A lone lysine projected from a helix of the target, a NERD domain-containing protein, offering a positive charge beside an exposed threonine and valine. A 76-residue minibinder was modelled against this largely helical site.

Target sequence: MNISGEITGIKYKILLSDNLKQIDFNNFDINDVPATCLLTNNKTTFAISKWVSPKRTRSYPFERVYNSLTTSKKITIIPIVKDEGARGDRDFIQWDTVSLMSLLDVFVIFAYYDKAEVNPRNELKITNQQFDNAYVIAKIKEIQAYHSSALHWNLNELKTNLHDIIDKTKSAYKKIEQTTKVPLHNLTGIDNFKEKIGLEVELFMEFSRKKAKQAQFREFVTQQPKESLSTLSKAKITITNYLGGQYFFTVDEILIDENTVYLIEGKHSKNAILPSKGDIKDGLLKMILYSNLSDVTASGKLMNSVAVLSLTSSKLKGHITSKSSTKDIVNFQRDNEIFNQQAVLFGDLLREAEENNFIIKIGFSK

Starting binder: SRFKKALKKYMGSRFVKDIDDLDDDELLYLAGQAMYIIKETGNEELRKALIEWLKEQIKKNSPNREKYEKMLKILQ

Computed backbone of the complex, before any changes:
Amino acid sequence: MNISGEITGIKYKILLSDNLKQIDFNNFDINDVPATCLLTNNKTTFAISKWVSPKRTRSYPFERVYNSLTTSKKITIIPIVKDEGARGDRDFIQWDTVSLMSLLDVFVIFAYYDKAEVNPRNELKITNQQFDNAYVIAKIKEIQAYHSSALHWNLNELKTNLHDIIDKTKSAYKKIEQTTKVPLHNLTGIDNFKEKIGLEVELFMEFSRKKAKQAQFREFVTQQPKESLSTLSKAKITITNYLGGQYFFTVDEILIDENTVYLIEGKHSKNAILPSKGDIKDGLLKMILYSNLSDVTASGKLMNSVAVLSLTSSKLKGHITSKSSTKDIVNFQRDNEIFNQQAVLFGDLLREAEENNFIIKIGFSK
Amino acid sequence: SRFKKALKKYMGSRFVKDIDDLDDDELLYLAGQAMYIIKETGNEELRKALIEWLKEQIKKNSPNREKYEKMLKILQ
């Protein structure tokens, strides 16, 4: 089943964000700050988040971004490539990541590591990669003076500055290889990445121009792989932003009831009453996307859509939803001995669902 | 009442209507959570609303009167 929709803007109220440590810009070192923090001088405050890899499964990058979303100007620092050694992983930033950050109005600094160490537990790998802090600071200053959207910034960086970023990245990894004596992956992979992401940016720009120019001219059927969508378990969703950029996402579960599609994200814990805050915030980032969809279609049919966050645990008794009565919710919490800070978390989850028109389901699962 | 408004503002919007459907043990749970929030944040609006409400429950001789009396002593 193919799901598609548009996001023309984000309207969402964040309730679970952490209180962020405030860092003075004069003392800023990206390598020494918390994963998400506030960066301030006398005139400007930015929320800063940093990734430890361009791979979305490393160290909860979506939690880090979620915690920055309460601040009007948001910057995320992402290494364009992380090479852990020829015997380890190598990951590149994906267009889907850039498109997602752009949808969330998050400025991306396409950064690179300029230092690393030999992994003490595996001499064939590197660890403790550090960003070029001077480069990050320079880019923050450029963003500070920038008067357009994060989408325009992110596109311009990839369109205009990609060659320079690639050259710096290659030079830095050559130096790291020389100083650590750890073999890294062949640099031609970085050239292939440059070509691929350049084509994705050009395709986005071409599609945006075509959509703006011809209202009646042909709808494209998106070219998602179709075979996995004939079953019930998972679906692909294509999200188009207001400039025609596309984000491809896997929805964990789809439920269709008449002309309503339910887009369900699941998080599970075996050992705690709730999944971790990192997992919950990863799920909430998807609720931001799903709750802001318009013109949703399922297999070409226009549908109503409802976003659902399903939180399960082997330690829970019973089930509630954000639509349950106050009595049922209170008794669910009492029966599960949910007190103090955990009760605050439950309350904030239910409030976020109510404020943003999505459904939370909370309950037992094996 | 002021407590319903404070609950809505600080604990969730569903408490405007639904609080009247709760029994005294369910209300005791909510009062306990309000106590926690007051302790952690120093929220004076919630504190004043809870004190007023506890006095009403004590006056009514609610089933959990003794627990409400203990809460009131802590808040004052």
């Amino acid at each position: 089943m193919n799901i598609s929709g548009e996001i023309t803007g984000i309207k969402y109220k964040i309730l679970l964000s952490d209180n962020l440590k405030q860092i003075d810009f004069n003392n800023f070192d990206i390598n020494d700050v918390p994963a998400t923090c506030l960066l301030t001088n006398n005139k400007t405050t930015f929320a800063i988040s940093k990734w430890v890899s361009p791979k979305r499964t490393r160290s909860y990058p979506f939690e880090r971004v979620y915690n920055s979303l309460t601040t009007s100007k948001k910057i995320t620092i992402i290494p364009i490539v992380k090479d852990e050694g020829a015997r380890g992983d190598r990951d590149f930033i994906q267009w889907d990541t850039v498109s997602l950050m752009s949808l969330l109005d998050v400025f991306v600094i396409f950064a690179y590591y300029d230092k690393a160490e030999v992994n003490p537990r595996n001499e064939l790998k590197i660890t403790n990669q550090q960003f070029d802090n001077a480069y990050v600071i320079a880019k923050i200053k450029e963003i500070q003076a920038y008067h357009s959207s994060a989408l325009h910034w992110n596109l311009n960086e990839l369109k205009t500055n990609l060659h320079d970023i690639i050259d710096k990245t290659k030079s830095a990894y050559k130096k790291i290889e020389q100083t650590t004596k750890v073999p890294l992956h062949n640099l031609t992979g970085i050239d292939n990445f440059k070509e691929k992401i350049g084509l994705e940016v050009e395709l986005f720009m071409e599609f945006s121009r075509k959509k703006a120019k011809q209202a009646q001219f042909r709808e494209f059927v998106t070219q998602q792989p179709k075979e996995s969508l004939s079953t019930l378990s998972k679906a692909k969703i294509t999200i188009t932003n207001y400039l025609g950029g596309q984000y491809f996402f896997t929805v964990d579960e789809i439920l269709i009831d008449e002309n309503t599609v339910y887009l369900i994200e699941g998080k599970h814990s075996k050992n705690a009453i709730l999944p971790s805050k990192g997992d919950i915030k990863d799920g909430l980032l998807k609720m931001i996307l799903y709750s802001n969809l318009s013109d949703v279609t399922a297999s070409g049919k226009l549908m109503n859509s409802v976003a659902v966050l399903s939180l399960t645990s082997s330690k829970l008794k019973g089930h509630i939803t954000s639509k349950s009565s106050t009595k049922d919710i209170v008794n669910f919490q009492r029966d599960n001995e949910i007190f103090n800070q955990q009760a605050v978390l439950f309350g904030d989850l239910l409030r976020e669902a109510e404020e943003n028109n999505f459904i939370i389901k909370i309950g037992f699962s094996k | 009442s002021r407590f319903k408004k404070a609950l809505k503002k600080y604990m969730g919007s569903r408490f405007v209507k639904d609080i009247d459907d709760l029994d005294d043990d369910e209300l005791l749970y909510l009062a306990g959570q309000a106590m926690y929030i007051i302790k952690e944040t120093g929220n004076e609006e919630l504190r004043k609303a809870l004190i007023e409400w506890l006095k009403e429950q004590i006056k009514k001789n609610s089933p959990n009167r003794e627990k409400y009396e203990k809460m009131l002593k802590i808040l004052q």

That lysine was K327, and every residue numbered above 300 here is the target's, while the rest are the binder's. All structures and outcomes were computed predictions, untested by experiment.

## Variant 1: Y29, Q33 and I37

The starting binder was altered by Y29->F, Q33->N and I37->K, and its predicted grip loosened greatly. Y29 had rested against V330, Q333, R334 and F339, hydrogen bonding to Q333 and the I338 backbone. Q33 had bonded to the N340 backbone, while I37 only grazed V344. The variant could not be placed reliably. Losing the tyrosine hydroxyl was a plausible cause, but no mutation was isolated.

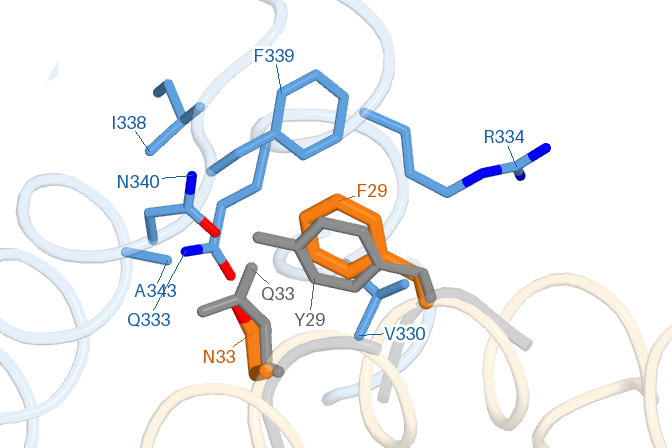
Y29->F and Q33->N overlaid on the earlier pose, with old side chains gray, new ones orange, and target residues including Q333, I338 and N340 blue. Only one of the repeated predictions is pictured each time, with dashes for its possible hydrogen bonds; the description keeps to bonds found in a majority of the models.

## Variant 2: E26

E26->Q seemed to hurt predicted binding badly. From the binder's third helix, E26 had formed a salt bridge with K327, hydrogen bonded to N331 and touched V330. Glutamine has nearly the same shape but no charge, and it left the pose uncertain, suggesting that the charge pair mattered.

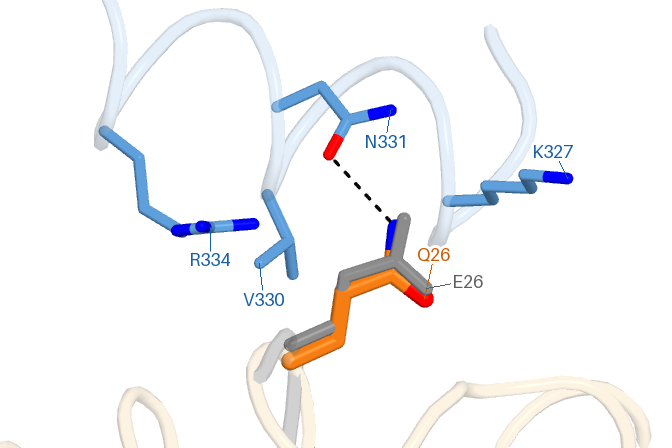
E26->Q beside target residues K327, V330, N331 and R334.

## Variant 3: Y36

Modelled with the target, the Y36->Q variant was seemingly a far weaker binder. Y36, further along the third helix, had lain against N340, Q341 and V344 and hydrogen bonded to Q341. No dependable arrangement emerged with glutamine, which can hydrogen bond but probably could not replace the ring's broad surface.

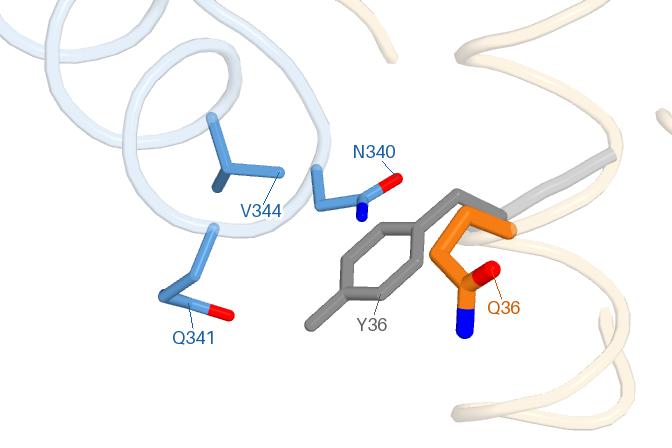
Y36->Q overlaid on the earlier pose, with target residues N340, Q341 and V344.

## Variant 4: D18, I37 and A49

With D18->Q, I37->K and A49->G, the modelled hold slackened sharply. D18, in the second helix, had hydrogen bonded to the side chain and backbone of T326. I37 had hardly reached V344, and A49 had no lasting target contact. The new pose was unresolved. Glycine might have destabilized the fourth helix, though the three effects could not be separated.

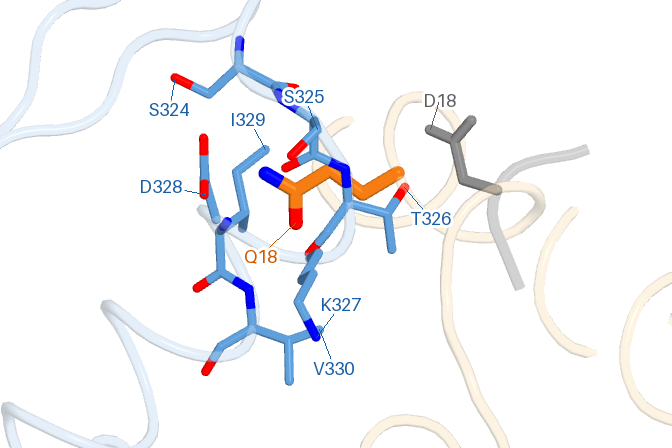
D18->Q overlaid on the earlier pose, along target residues S324 to V330.

## Variant 5: Y36

Y36->W appeared very damaging to computed binding. The tyrosine's contacts with N340, Q341 and V344 gave way to an uncertain placement. An aromatic ring alone was apparently insufficient, perhaps because tryptophan was too bulky for this patch.

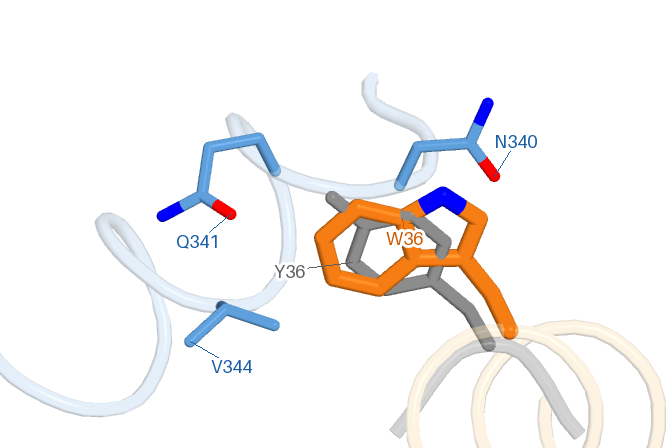
Y36->W near target residues N340, Q341 and V344.

## Variant 6: K9, Y10 and Q33

The variant carrying K9->F, Y10->L and Q33->N was predicted to be a stronger binder and became the running best. Positions 9 and 10, in the first helix, brushed R351 before and after, with L10 also skimming G347. N33 gave up the bond to N340 and scarcely reached A343.

Elsewhere, F15 gained packing against I329 and L350, and R14 shifted from I329 to K323, while hydrogen bonds from D18 to the T326 backbone and from Y36 to Q341 disappeared. Better burial of F15 may have outweighed those losses, but no single mutation could be credited.

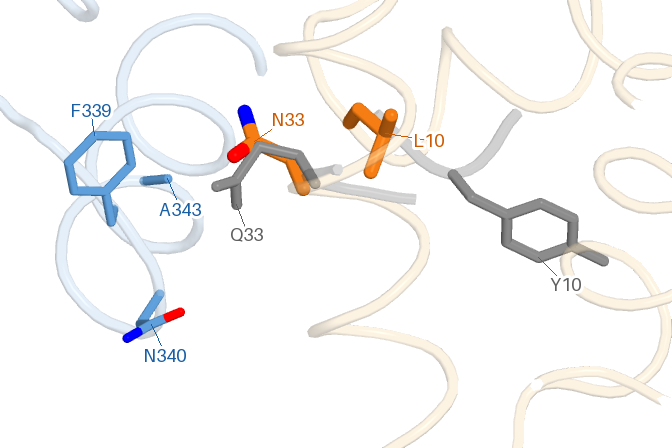
Q33->N and Y10->L, with target residues F339, N340 and A343.

## Variant 7: Y36

Applying Y36->Q to the new running best greatly loosened its expected grip. Y36 had still covered N340, Q341 and V344, and glutamine again yielded no trustworthy pose. Since the bond to Q341 was already gone, ring packing looked like the tyrosine's main contribution.

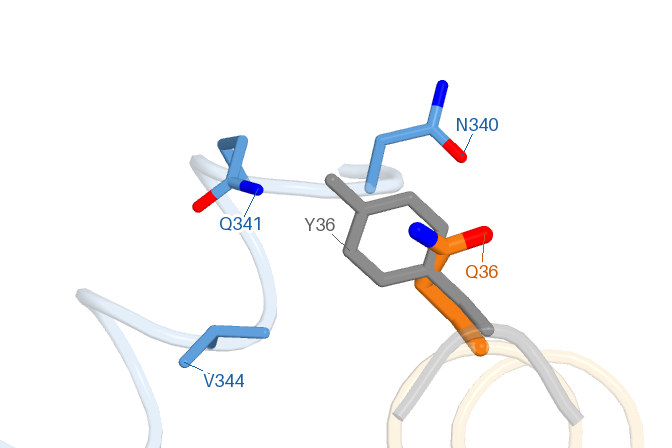
Y36->Q beside target residues N340, Q341 and V344.

## Variant 8: L22

L22->F seemed to harm modelled binding severely. From a binder loop, L22 had nestled against T326 and K327, whereas the phenylalanine variant could not be positioned with confidence. The larger, rigid ring presumably fitted this spot poorly.

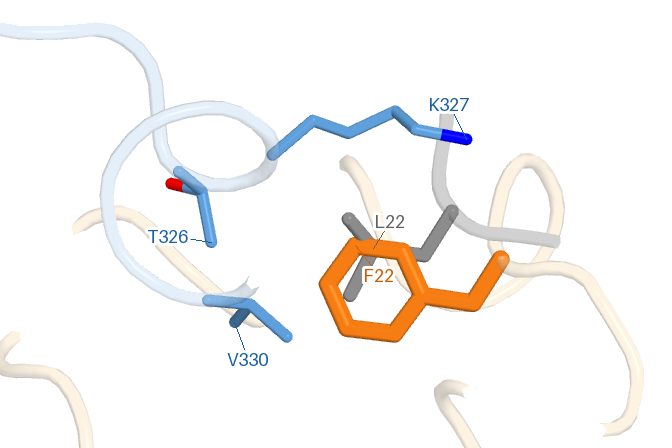
L22->F near target residues T326, K327 and V330.

## Variant 9: L27

In the computed complex, the L27->M variant was seemingly a stronger binder, and it became the running best. Neither side chain at this third-helix position made steady contact with the target, and D18 lost its remaining hydrogen bond and packing with T326. The contacts did not explain the gain.

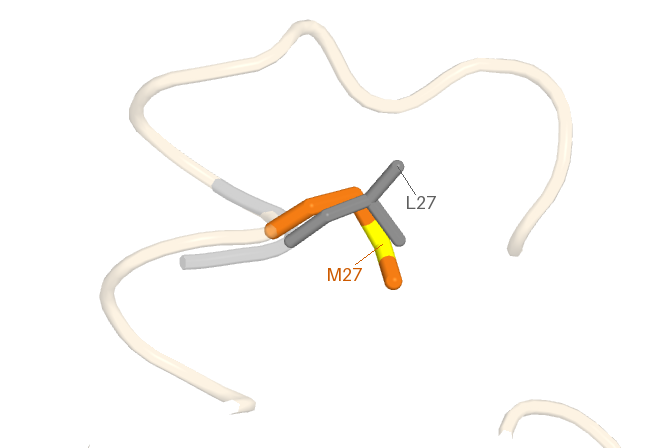
L27->M, with no target residue near enough to draw.

## Variant 10: I37

The binder next received I37->K, which tightened its predicted grip and was carried forward. I37 by now leaned on V344. Lysine kept that contact and added a salt bridge to D348, although it lay near the positive R351 and a bridge between D23 and K327 was lost. Its hydrocarbon stem and charged tip seemed to suit a valine beside an aspartate. Variants 1 and 4 had also contained it, so their losses probably reflected the accompanying mutations or the earlier background.

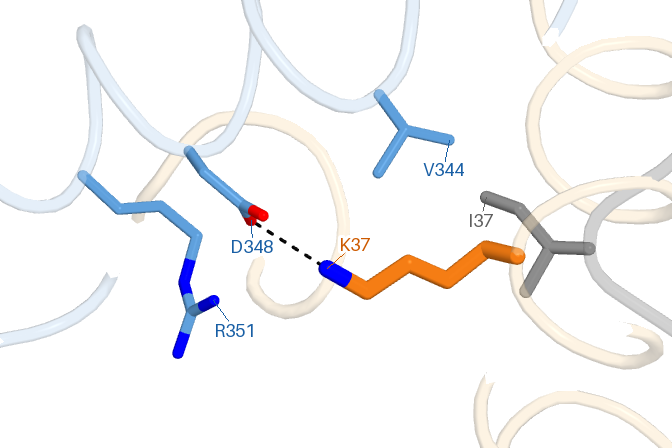
I37->K among target residues V344, D348 and R351.

## Variant 11: S13, R14 and E26

Together, S13->A, R14->Y and E26->Q appeared to cost a great deal of predicted affinity. The backbones of S13 and R14 had both bonded to E354, and R14 also to the K323 and S324 backbones. A13 made no stable contact, while Y14 lay against L350 and E354, its backbone bonding to T326. F15 lost L350. Q26 kept V330 and N331 but lost the K327 salt bridge, echoing variant 2, though all three mutations may have contributed.

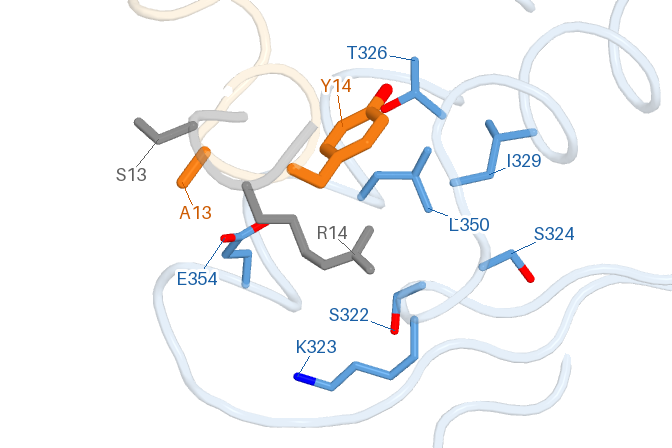
R14->Y and S13->A, with target residues including K323, T326, L350 and E354.

## Variant 12: G12

The G12->D variant was modelled as a much weaker binder. This loop glycine had only skimmed R351 and E354. Aspartate pressed against both and approached the negative E355, while S13 and R14 lost their backbone bonds to E354 and F15 lost I329. Charge repulsion or reduced backbone freedom may have displaced the segment.

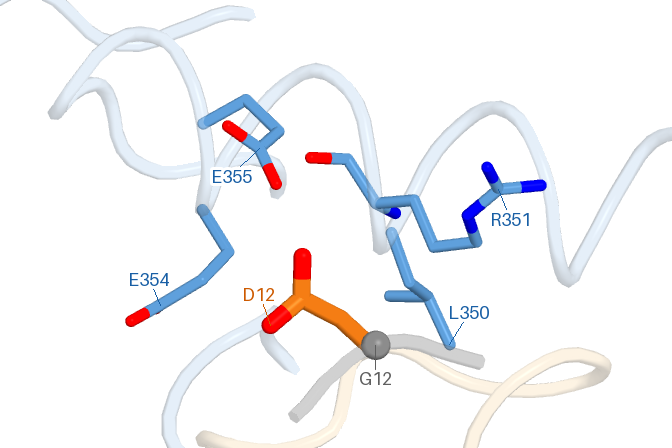
G12->D beside target residues L350, R351, E354 and E355.

## Variant 13: D18

D18->Q left the computed grip about as it was, and was not kept. D18 had barely reached S325 and T326, whereas glutamine packed against S325 and hydrogen bonded to the side chain and backbone of T326. These bonds perhaps only replaced ones made with water.

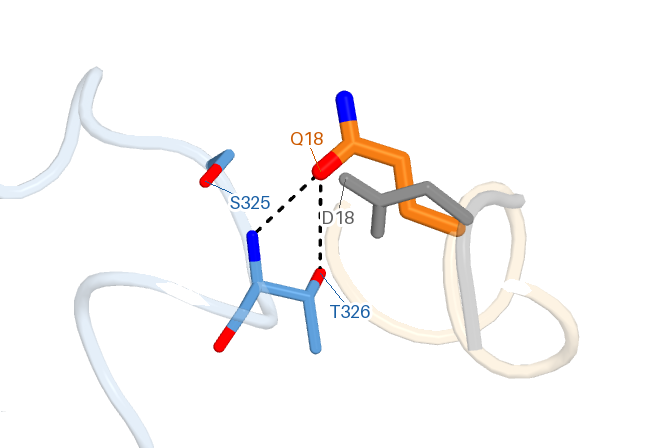
D18->Q near target residues S325 and T326.

## What the predictions favored

The overall best was variant 10, carrying K9->F, Y10->L, L27->M, Q33->N and I37->K. It was predicted to bind far better than the start, with a confidently modelled interface.

Final binder: SRFKKALKFLMGSRFVKDIDDLDDDEMLYLAGNAMYKIKETGNEELRKALIEWLKEQIKKNSPNREKYEKMLKILQ

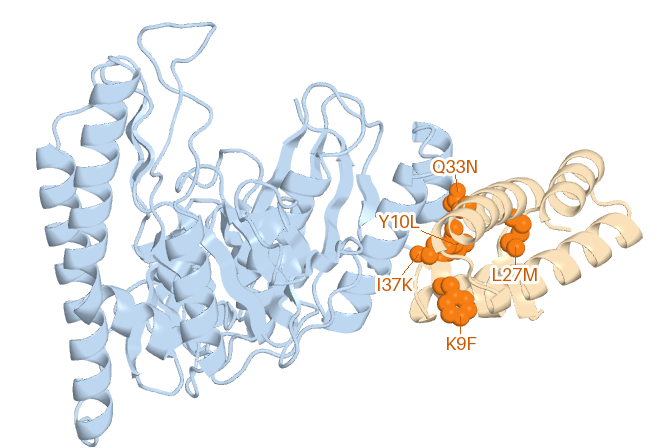
The final complex, with the target pale blue, the binder pale orange and side chains changed from the start as orange spheres.

The predictions favored nonpolar side chains over the target's T326, I329, V330 and L350, supplied by binder residues M11, F15, L22 and L30. Around these, they favored a glutamate at 26 for K327, a lysine at 37 for V344 and D348, and a tyrosine at 36. Y29 and R14 contributed packing and hydrogen bonds, though neither was mutated alone, and glycine at 12 seemed to preserve the neighboring backbone bonds to E354. They disfavored neutralizing position 26, phenylalanine at 22, glutamine or tryptophan at 36, and aspartate at 12 beside the target's glutamates.